Biochemist: The target is the putative phosphoesterase SSP1770 from Staphylococcus saprophyticus subsp. saprophyticus.

Target sequence: MILGLALIPSKAFQDEVNAYRKRYDAHYATIMPHITIKGQFKINDGDLESVKETIKSKIEGIPTIDIHATKASNFAPITNVIYFKVEKTETLERLFNQFNNGDFYGVADHTFVPHFTIAQGLTSQEFEDIYGQLKLAGIDYKETIEQLSLVYYDEKEEKWKVLENYNLA

Starting minibinder: QHLDITNMTFEQFKSAFLDFDYSILVVKYLREKLGPEVKVTVDKLMDEKLLKKAYDIIKEIQQ

Predicted structure:
């Protein structure tokens, strides 16, 4: 099975972000608005309970996560992705490092840039037009996220779904 | 399905493929370009050898 780890914001913020994503991301319904902590990793289905116990152990003592997002940014010219940038706090970076230091399905080979994806799959013209608009949106989002979410890929529906939530301290 | 990898190395593409939204975008792009008889899935492309082949195909298409 294919899994991942994410921070999922409140329904109120998901609705706010989805007002943008519905307009700008043709695939917005494949997963809810989220911050990726661990990208996709594959397991043997029989290992699922062991993987869950490892996740619980790794988050032991990690406090709830304060999220603050105030601006749009992008990953151009590498990819025409537009996102709301999340302030990288010490606690958020600690959570990321627990799953990306190489002892849990590999190491991340990129700098951690916490974010909510807003638009992807854009032509260059679409990117220029949309990013110009989103820079003016003036967002100020704050939330304390209390759970780390284990998500799985449903091959039949081609969607990501929450499998289990784990409380942060 | 608009996908542009012209500015990506394979390592950048591989890293992007681990993103939850992007993997599905890649699979749908390949189905559109290669036809439905080519059974491409996210699960199959988790294999690096197959992912590299997909990368090379997309680069060739986008030349």
């Amino acid at each position: 099975m294919i899994l991942g780890l994410a921070l999922i914001p409140s329904k109120a913020f998901q609705d706010e972000v989805n007002a943008y994503r519905k307009r700008y991301d043709a695939h917005y319904a494949t997963i809810m608005p989220h911050i990726t902590i661990k990208g996709q990793f594959k397991i043997n289905d029989g290992d699922l309970e062991s993987v869950k116990e490892t996740i619980k152990s790794k988050i032991e003592g990690i406090p709830t996560i304060d999220i603050h997002a105030t601006k749009a940014s992008n990953f151009a010219p590498i990819t025409n992705v537009i996102y709301f940038k999340v302030e990288k706090t010490e606690t958020l970076e600690r959570l990321f490092n627990q799953f990306n230091n190489g002892d849990f399905y590999g190491v991340a080979d990129h700098t951690f840039v916490p974010h909510f994806t807003i638009a992807q799959g854009l032509t260059s013209q679409e990117f220029e037009d949309i990013y110009g608009q989103l820079k003016l949106a003036g967002i100020d989002y704050k939330e304390t996220i209390e759970q780390l979410s284990l998500v799985y890929y449903d091959e039949k529906e081609e969607k990501w779904k929450v499998l289990e939530n784990y409380n942060l301290a | 399905q608009h996908l542009d990898i012209t500015n990506m190395t394979f390592e950048q593409f591989k890293s992007a493929f681990l993103d939850f939204d992007y993997s599905i975008l890649v699979v749908k792009y390949l189905r559109e370009k290669l036809g439905p008889e080519v059974k491409v899935t996210v699960d199959k492309l988790m294999d690096e050898k197959l992912l590299k082949k997909a990368y090379d195909i997309i680069k060739e298409i986008q030349q």

Structural biologist: The structures and binding effects, however plausible, are all computed rather than measured.

Biochemist: The first design is M8Q. The binder's Met8 sits in a loop against the target's Ile78 and Thr79. What happens?

Structural biologist: Predicted affinity is about the same, so the starting design remains our reference. Gln8 gives up Thr79 but stays against Ile78 and hydrogen-bonds to its backbone, perhaps an even trade.

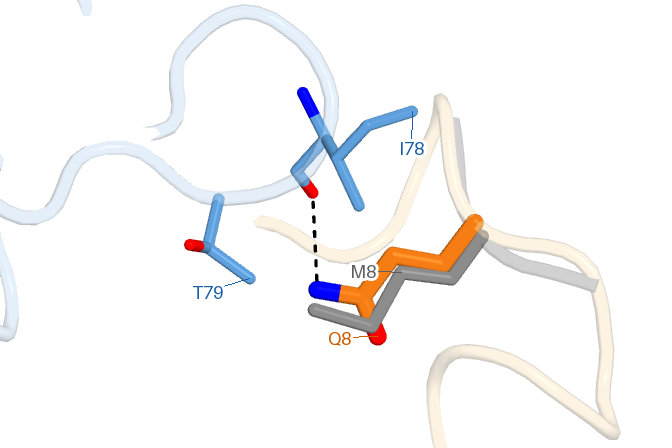
M8Q beside target Ile78 and Thr79, with the old side chain gray, the new one orange and target residues blue. Throughout, dashed lines are the polar contacts of just the one model drawn; only those that persist from model to model count as bonds in the text.

Biochemist: What about E11K, in helix 1? Glu11 lies near the target's Asp109, another negative charge.

Structural biologist: It is predicted to stabilize the complex and becomes the reference. Lys11 rests against Asp109, while binder Ser15 loses its hydrogen bond to that residue. Relief of charge repulsion is the likely benefit.

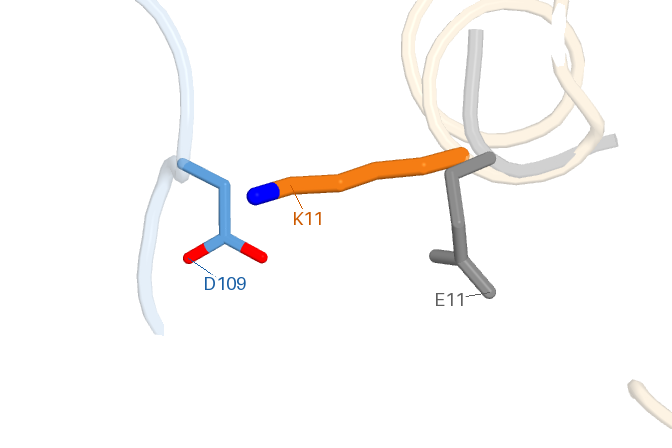
E11K beside target Asp109.

Biochemist: In helix 2, Lys28 leans on the target's His27. What does K28S do?

Structural biologist: The prediction hardly moves, and we keep lysine. Serine only grazes His27, which suggests that this contact contributes little.

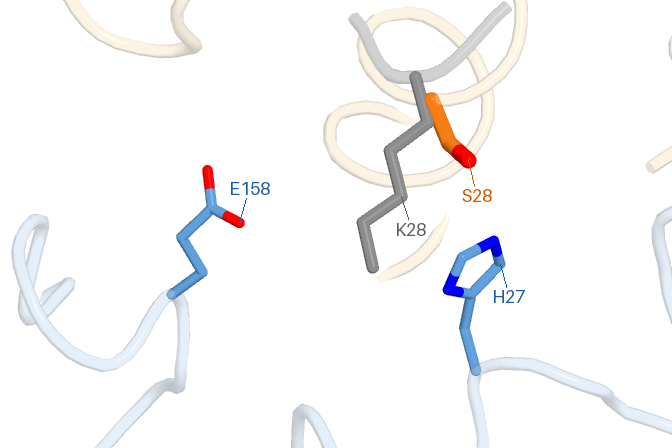
K28S with target His27 and Glu158.

Biochemist: Next is H2L. His2, in the binder's opening loop, lies along the target's Gly121, Leu122 and Thr123.

Structural biologist: Predicted affinity falls, so histidine stays. Leu2 merely brushes target Ala26 and Gly121. A branched side chain may follow this target loop less well than a flat ring does.

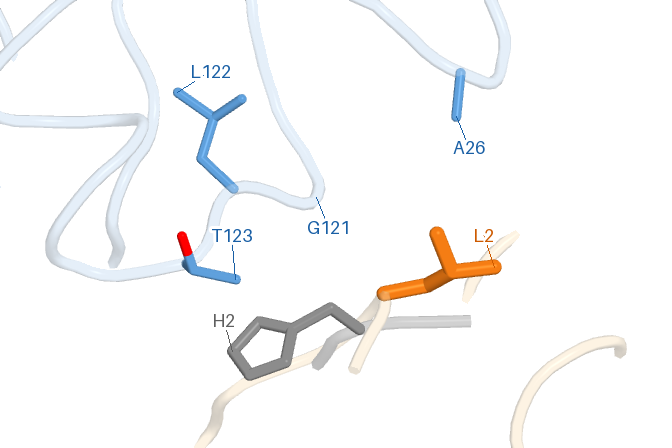
H2L with target Ala26, Gly121, Leu122 and Thr123.

Biochemist: And D21E/L25M/D43S? In helix 2, Asp21 is near target Asp25, and Leu25 touches target His27 and Gly121. In helix 3, Asp43 makes a salt bridge with target Lys42 and a backbone hydrogen bond to Glu155.

Structural biologist: This design comes out ahead in the prediction, and all three replacements enter the reference. Glu21 remains near Asp25 but contacts target Thr30 and Gln120, hydrogen-bonding to the latter. Met25 lies against His27 and Gln120, and Ser43 hydrogen-bonds to Lys42. Longer side chains may fit better around Gln120, though no single replacement can take the credit.

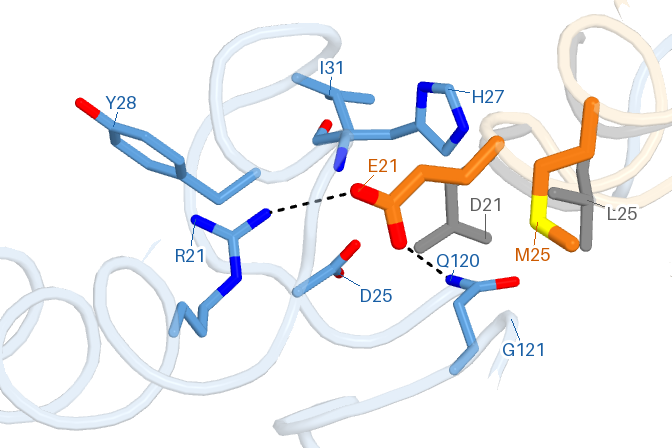
D21E/L25M with target residues including Asp25, His27 and Gln120.

Biochemist: How does S15A/Y22F/M46Q fare? Ser15 hydrogen-bonds to target His110, Tyr22 skims target Gln120, and Met46, in helix 3, rests on target Gln40 and Phe41.

Structural biologist: It is computed to be unfavorable and is set aside. Ala15 cannot make the His110 bond, and Phe22 has no lasting contact. Gln46 hydrogen-bonds to Gln40 and meets target Ile2 and Lys42, but leaves Phe41. Either the lost bond or the lost nonpolar contact could be responsible.

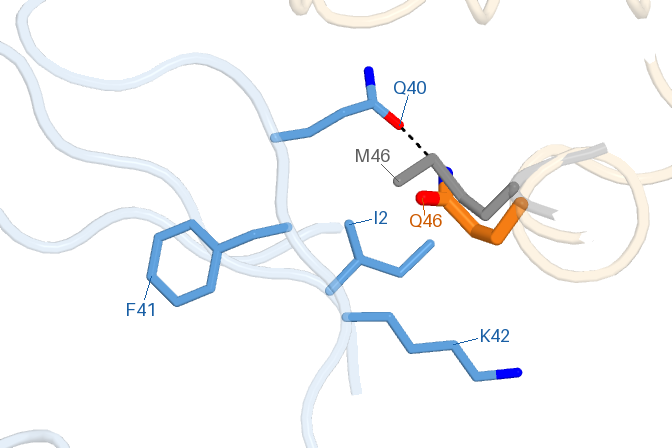
M46Q with target Ile2, Gln40, Phe41 and Lys42.

Biochemist: Now Q1Y/F20Y/K28N. Gln1 hydrogen-bonds to target His27, and Lys28 now only brushes target His27 and Glu158. The loop residue Phe20 occupies a target pocket formed by Gly4, Ile31, His34, Thr36, Gly39, Gln40, Val151 and Trp160.

Structural biologist: It comes out slightly behind in the prediction, so the reference holds. Tyr1 trades the hydrogen bond for contact with target His27 and Gly121, and Asn28 stays peripheral. Tyr20 keeps the pocket contacts and adds hydrogen bonds to the target backbone at Leu5 and Lys38. These may not repay the cost of burying a hydroxyl, but the other replacements cloud that reading.

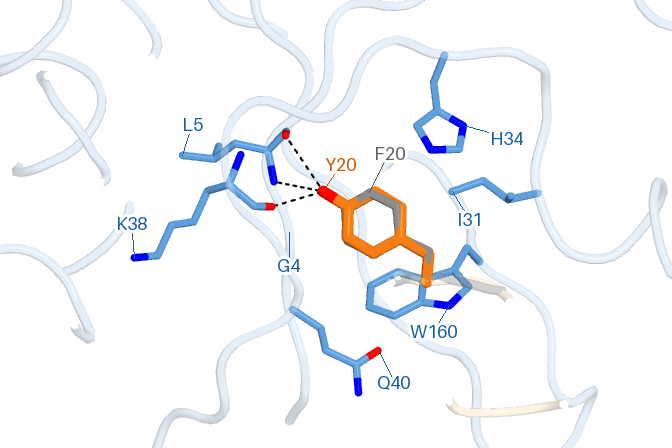
F20Y with target residues including Leu5, Ile31, Lys38 and Trp160.

Biochemist: What of S15A/Y22F/M25L? Ser15 bonds to target His110, Tyr22 skims target Gln120, and Met25 touches both His27 and Gln120 on the target.

Structural biologist: Predicted affinity is essentially unchanged, as is the reference. Ala15 loses the bond, and Phe22 and Leu25 make only glancing contacts. Since S15A/Y22F is tolerated here, suspicion for the earlier decline shifts toward M46Q, although that replacement is not isolated.

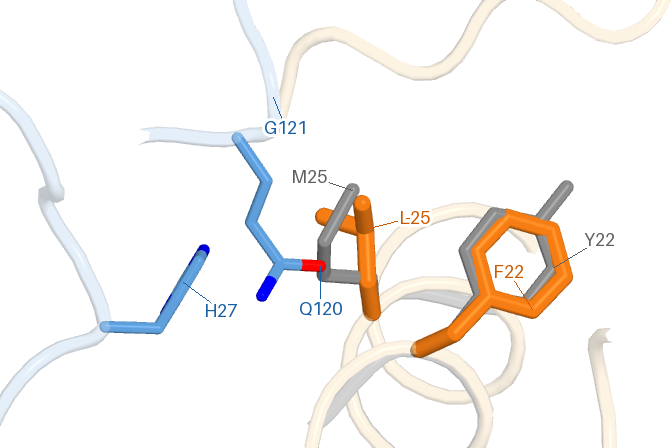
M25L/Y22F with target His27, Gln120 and Gly121.

Biochemist: Then comes Q12W/F17S/F20L. In helix 1, Gln12 grazes target Ile78 and the backbone of Phe17 bonds to target Gln40, while Phe20 sits in its pocket.

Structural biologist: Predicted affinity falls sharply, and none of these is kept. Trp12 spreads over target Phe75, Ile78 and Thr79, and Ser17 retains the backbone bond. Leu20 no longer reaches target Gly4, His34 or Val151. An underfilled pocket is a plausible cause, though losing the Phe17 ring might also unsettle the binder's own fold.

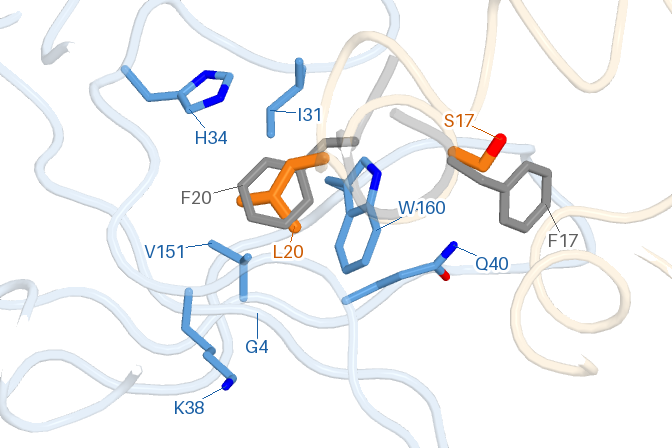
F20L/F17S with target residues including Gly4, His34, Gln40 and Val151.

Biochemist: And Q1T/Y22T/I24Y? Gln1 bonds to target His27, Tyr22 is at the edge of target Gln120, and Ile24, in helix 2, nestles against target Thr30 and Tyr153.

Structural biologist: The combination is predicted to destabilize the complex, so we drop it. Thr1 loses the hydrogen bond, and Thr22 remains marginal. Tyr24 keeps Thr30 but exchanges Tyr153 for target His27 and Glu158. The ring may be too bulky for the isoleucine's place, or the missing bond may matter.

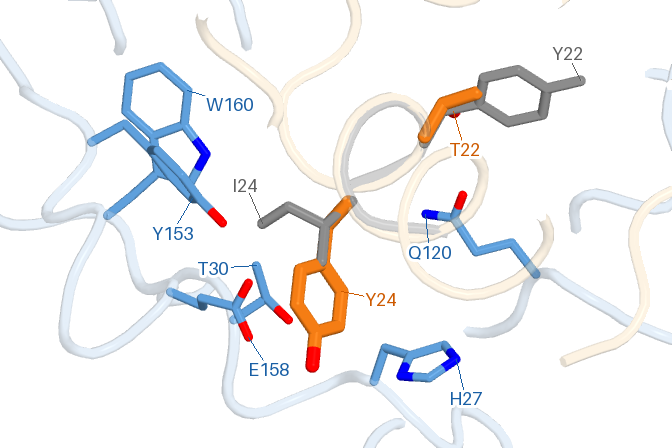
I24Y/Y22T with target residues including His27, Thr30, Gln120 and Tyr153.

Biochemist: Glu32, in helix 2, has no persistent contact with the target. What does E32R do?

Structural biologist: It is computed to be about neutral and is not adopted. Arg32 finds no steady partner either, probably because the position lies outside the interface.

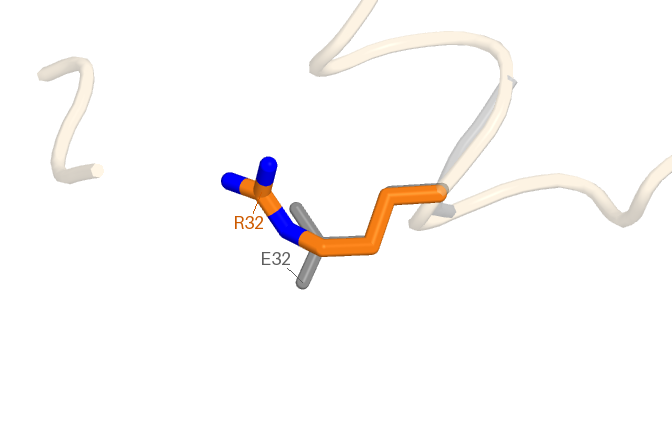
E32R, with no target residue near enough to draw.

Biochemist: How about H2Y? In the reference, His2 touches target Leu122 and Thr123 and shares a backbone hydrogen bond with Gly121.

Structural biologist: Predicted affinity rises, making this the new reference. Tyr2 lies against all three residues. Taken with the leucine result, this suggests that the target loop suits a broad aromatic face.

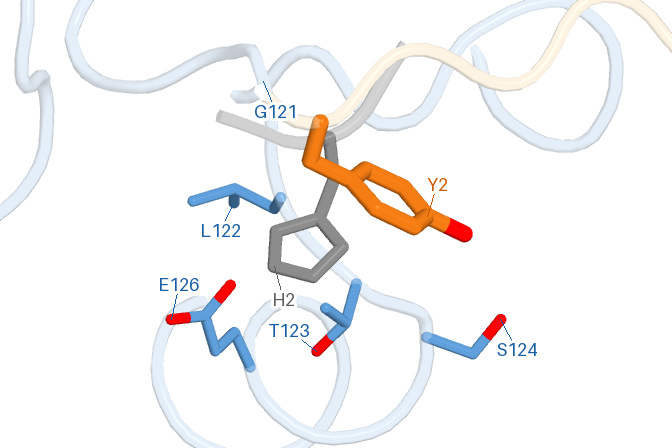
H2Y with target Gly121, Leu122, Thr123, Ser124 and Glu126.

Biochemist: Next is Y2R/S43A/M46F. Tyr2 covers that loop, Ser43 bonds to target Lys42, and Met46 meets target Gln40 and Phe41.

Structural biologist: This one comes out behind in the prediction and is not carried forward. Arg2 bonds to the target's Gly121 backbone and forms a salt bridge with its Glu126, but leaves Leu122. Ala43 loses the Lys42 bond, while Phe46 adds contact with target Ile2 and Lys42. The gains apparently fail to offset the losses, with the blame unresolved.

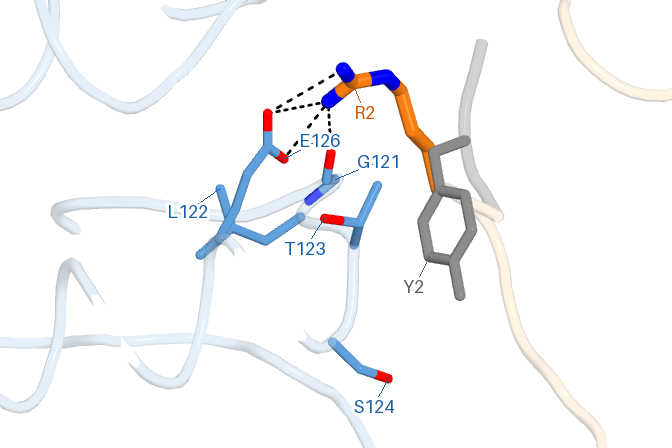
Y2R with target residues including Gly121, Leu122 and Glu126.

Biochemist: What does E32R do now that Tyr2 is present? Glu32 still has no steady target partner.

Structural biologist: Predicted affinity falls slightly, so glutamate stays. Arg32 again makes no lasting contact. Elsewhere, binder Glu21 loses its hydrogen bond to target Gln120, but nothing at position 32 explains the dip.

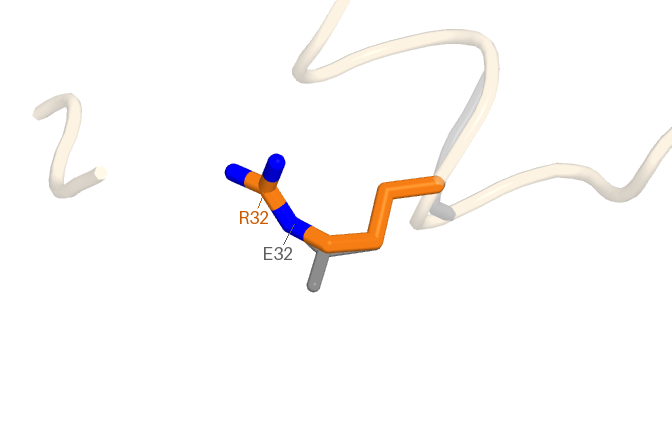
E32R, with the target too distant to be drawn.

Biochemist: And K11N, where Lys11 rests against the target's Asp109?

Structural biologist: The two come out level in the prediction, and lysine remains. Asn11 has no regular target contact. The earlier gain therefore probably comes from removing the negative charge more than from adding a positive one.

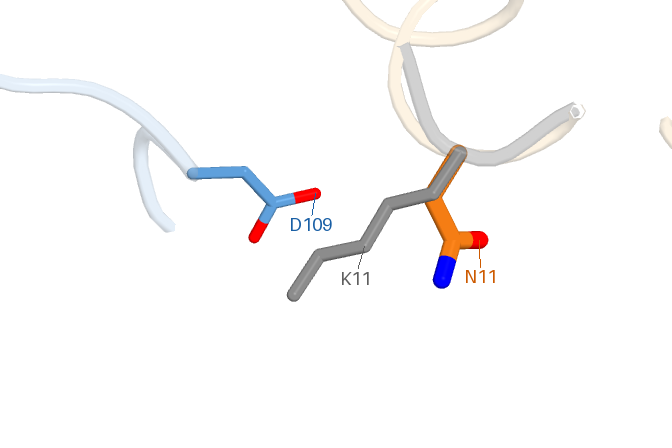
K11N beside target Asp109.

Biochemist: Consider Y2R/E21D/Y22F. Tyr2 lies along target Gly121 to Thr123. Glu21, near target Asp25, touches His27 and bonds to Gln120, which binder Tyr22 also brushes.

Structural biologist: It is computed to be strongly unfavorable, and the reference stands. Arg2 pairs with target Glu126 but loses Leu122 and Thr123. Asp21, still near Asp25, bonds to target Thr30 and Gln120 but leaves His27, and Phe22 makes no sustained contact. Binder Phe17 and Leu18 also lose contacts with target Gln40. Both Arg2 designs fare poorly, hinting that the ring matters, though neither isolates it.

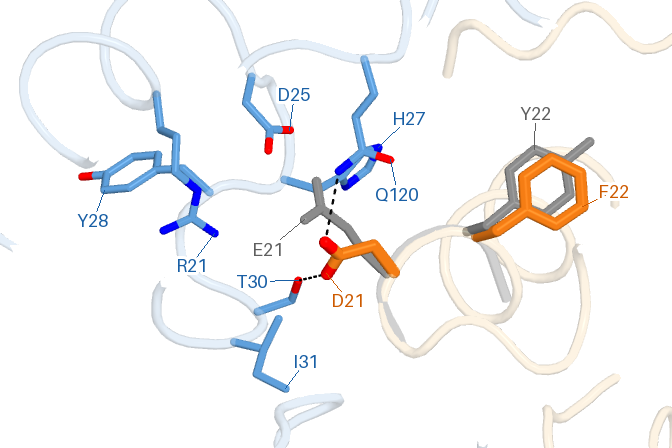
E21D/Y22F with target residues including Asp25, His27, Thr30 and Gln120.

Biochemist: What about S15N? Ser15, in helix 1, hydrogen-bonds to the target's His110.

Structural biologist: There is no appreciable change in predicted affinity, so serine is retained. Asn15 loses that bond and only skims target Asp109, again suggesting that the bond is dispensable.

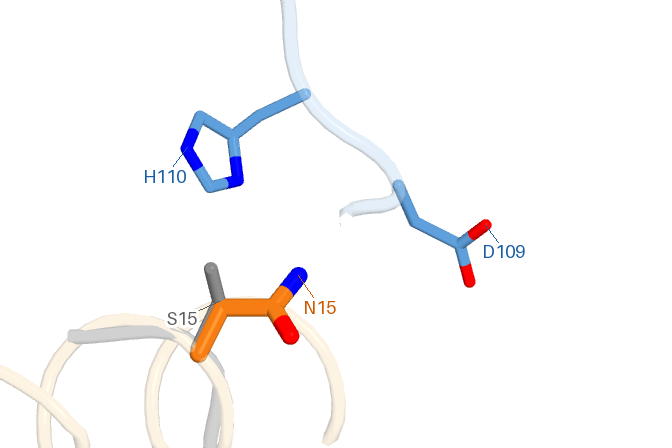
S15N with target Asp109 and His110.

Biochemist: Which design is best overall?

Structural biologist: The one carrying H2Y/E11K/D21E/L25M/D43S, which comes out far ahead of the start in the prediction and has a confidently modelled interface.

Final sequence: QYLDITNMTFKQFKSAFLDFEYSIMVVKYLREKLGPEVKVTVSKLMDEKLLKKAYDIIKEIQQ

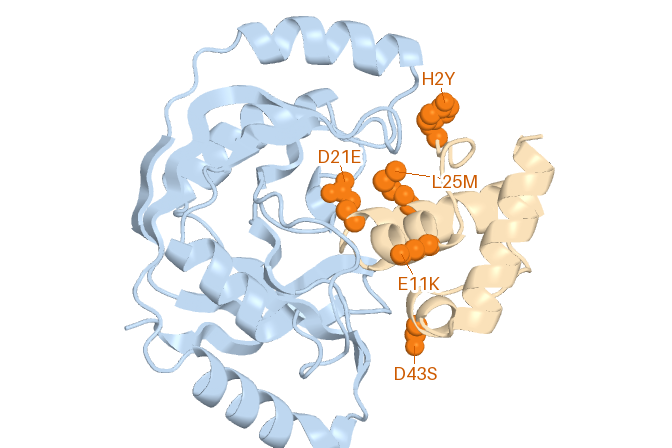
The final complex, with the target pale blue, the binder pale orange and side chains that differ from the start as orange spheres.

Biochemist: So what does this target want from a binder?

Structural biologist: The clearest predicted preferences are tyrosine at binder position 2, lying along target Gly121 to Thr123, and a positive or neutral residue at position 11, near target Asp109. The modelled interface centers on binder Phe20, filling the pocket lined by target Ile31, His34, Val151 and Trp160, with the nearby binder backbone bonded to target Gln40.

As a group, the predictions also favor binder Glu21 and Met25, long side chains reaching target His27 and Gln120, and a small polar Ser43 beside target Lys42. More tentatively, they favor keeping the binder's nonpolar Ile24 against target Tyr153 and its Met46 against target Phe41. Binder positions 8, 15 and 28 appear tolerant.

The predictions argue against leucine at position 2 and glutamate at 11 and, from combined replacements only, against arginine at 2 or a smaller side chain at 20. Extra hydrogen bonds or salt bridges do not reliably raise predicted affinity, especially when they come at the expense of a close fit.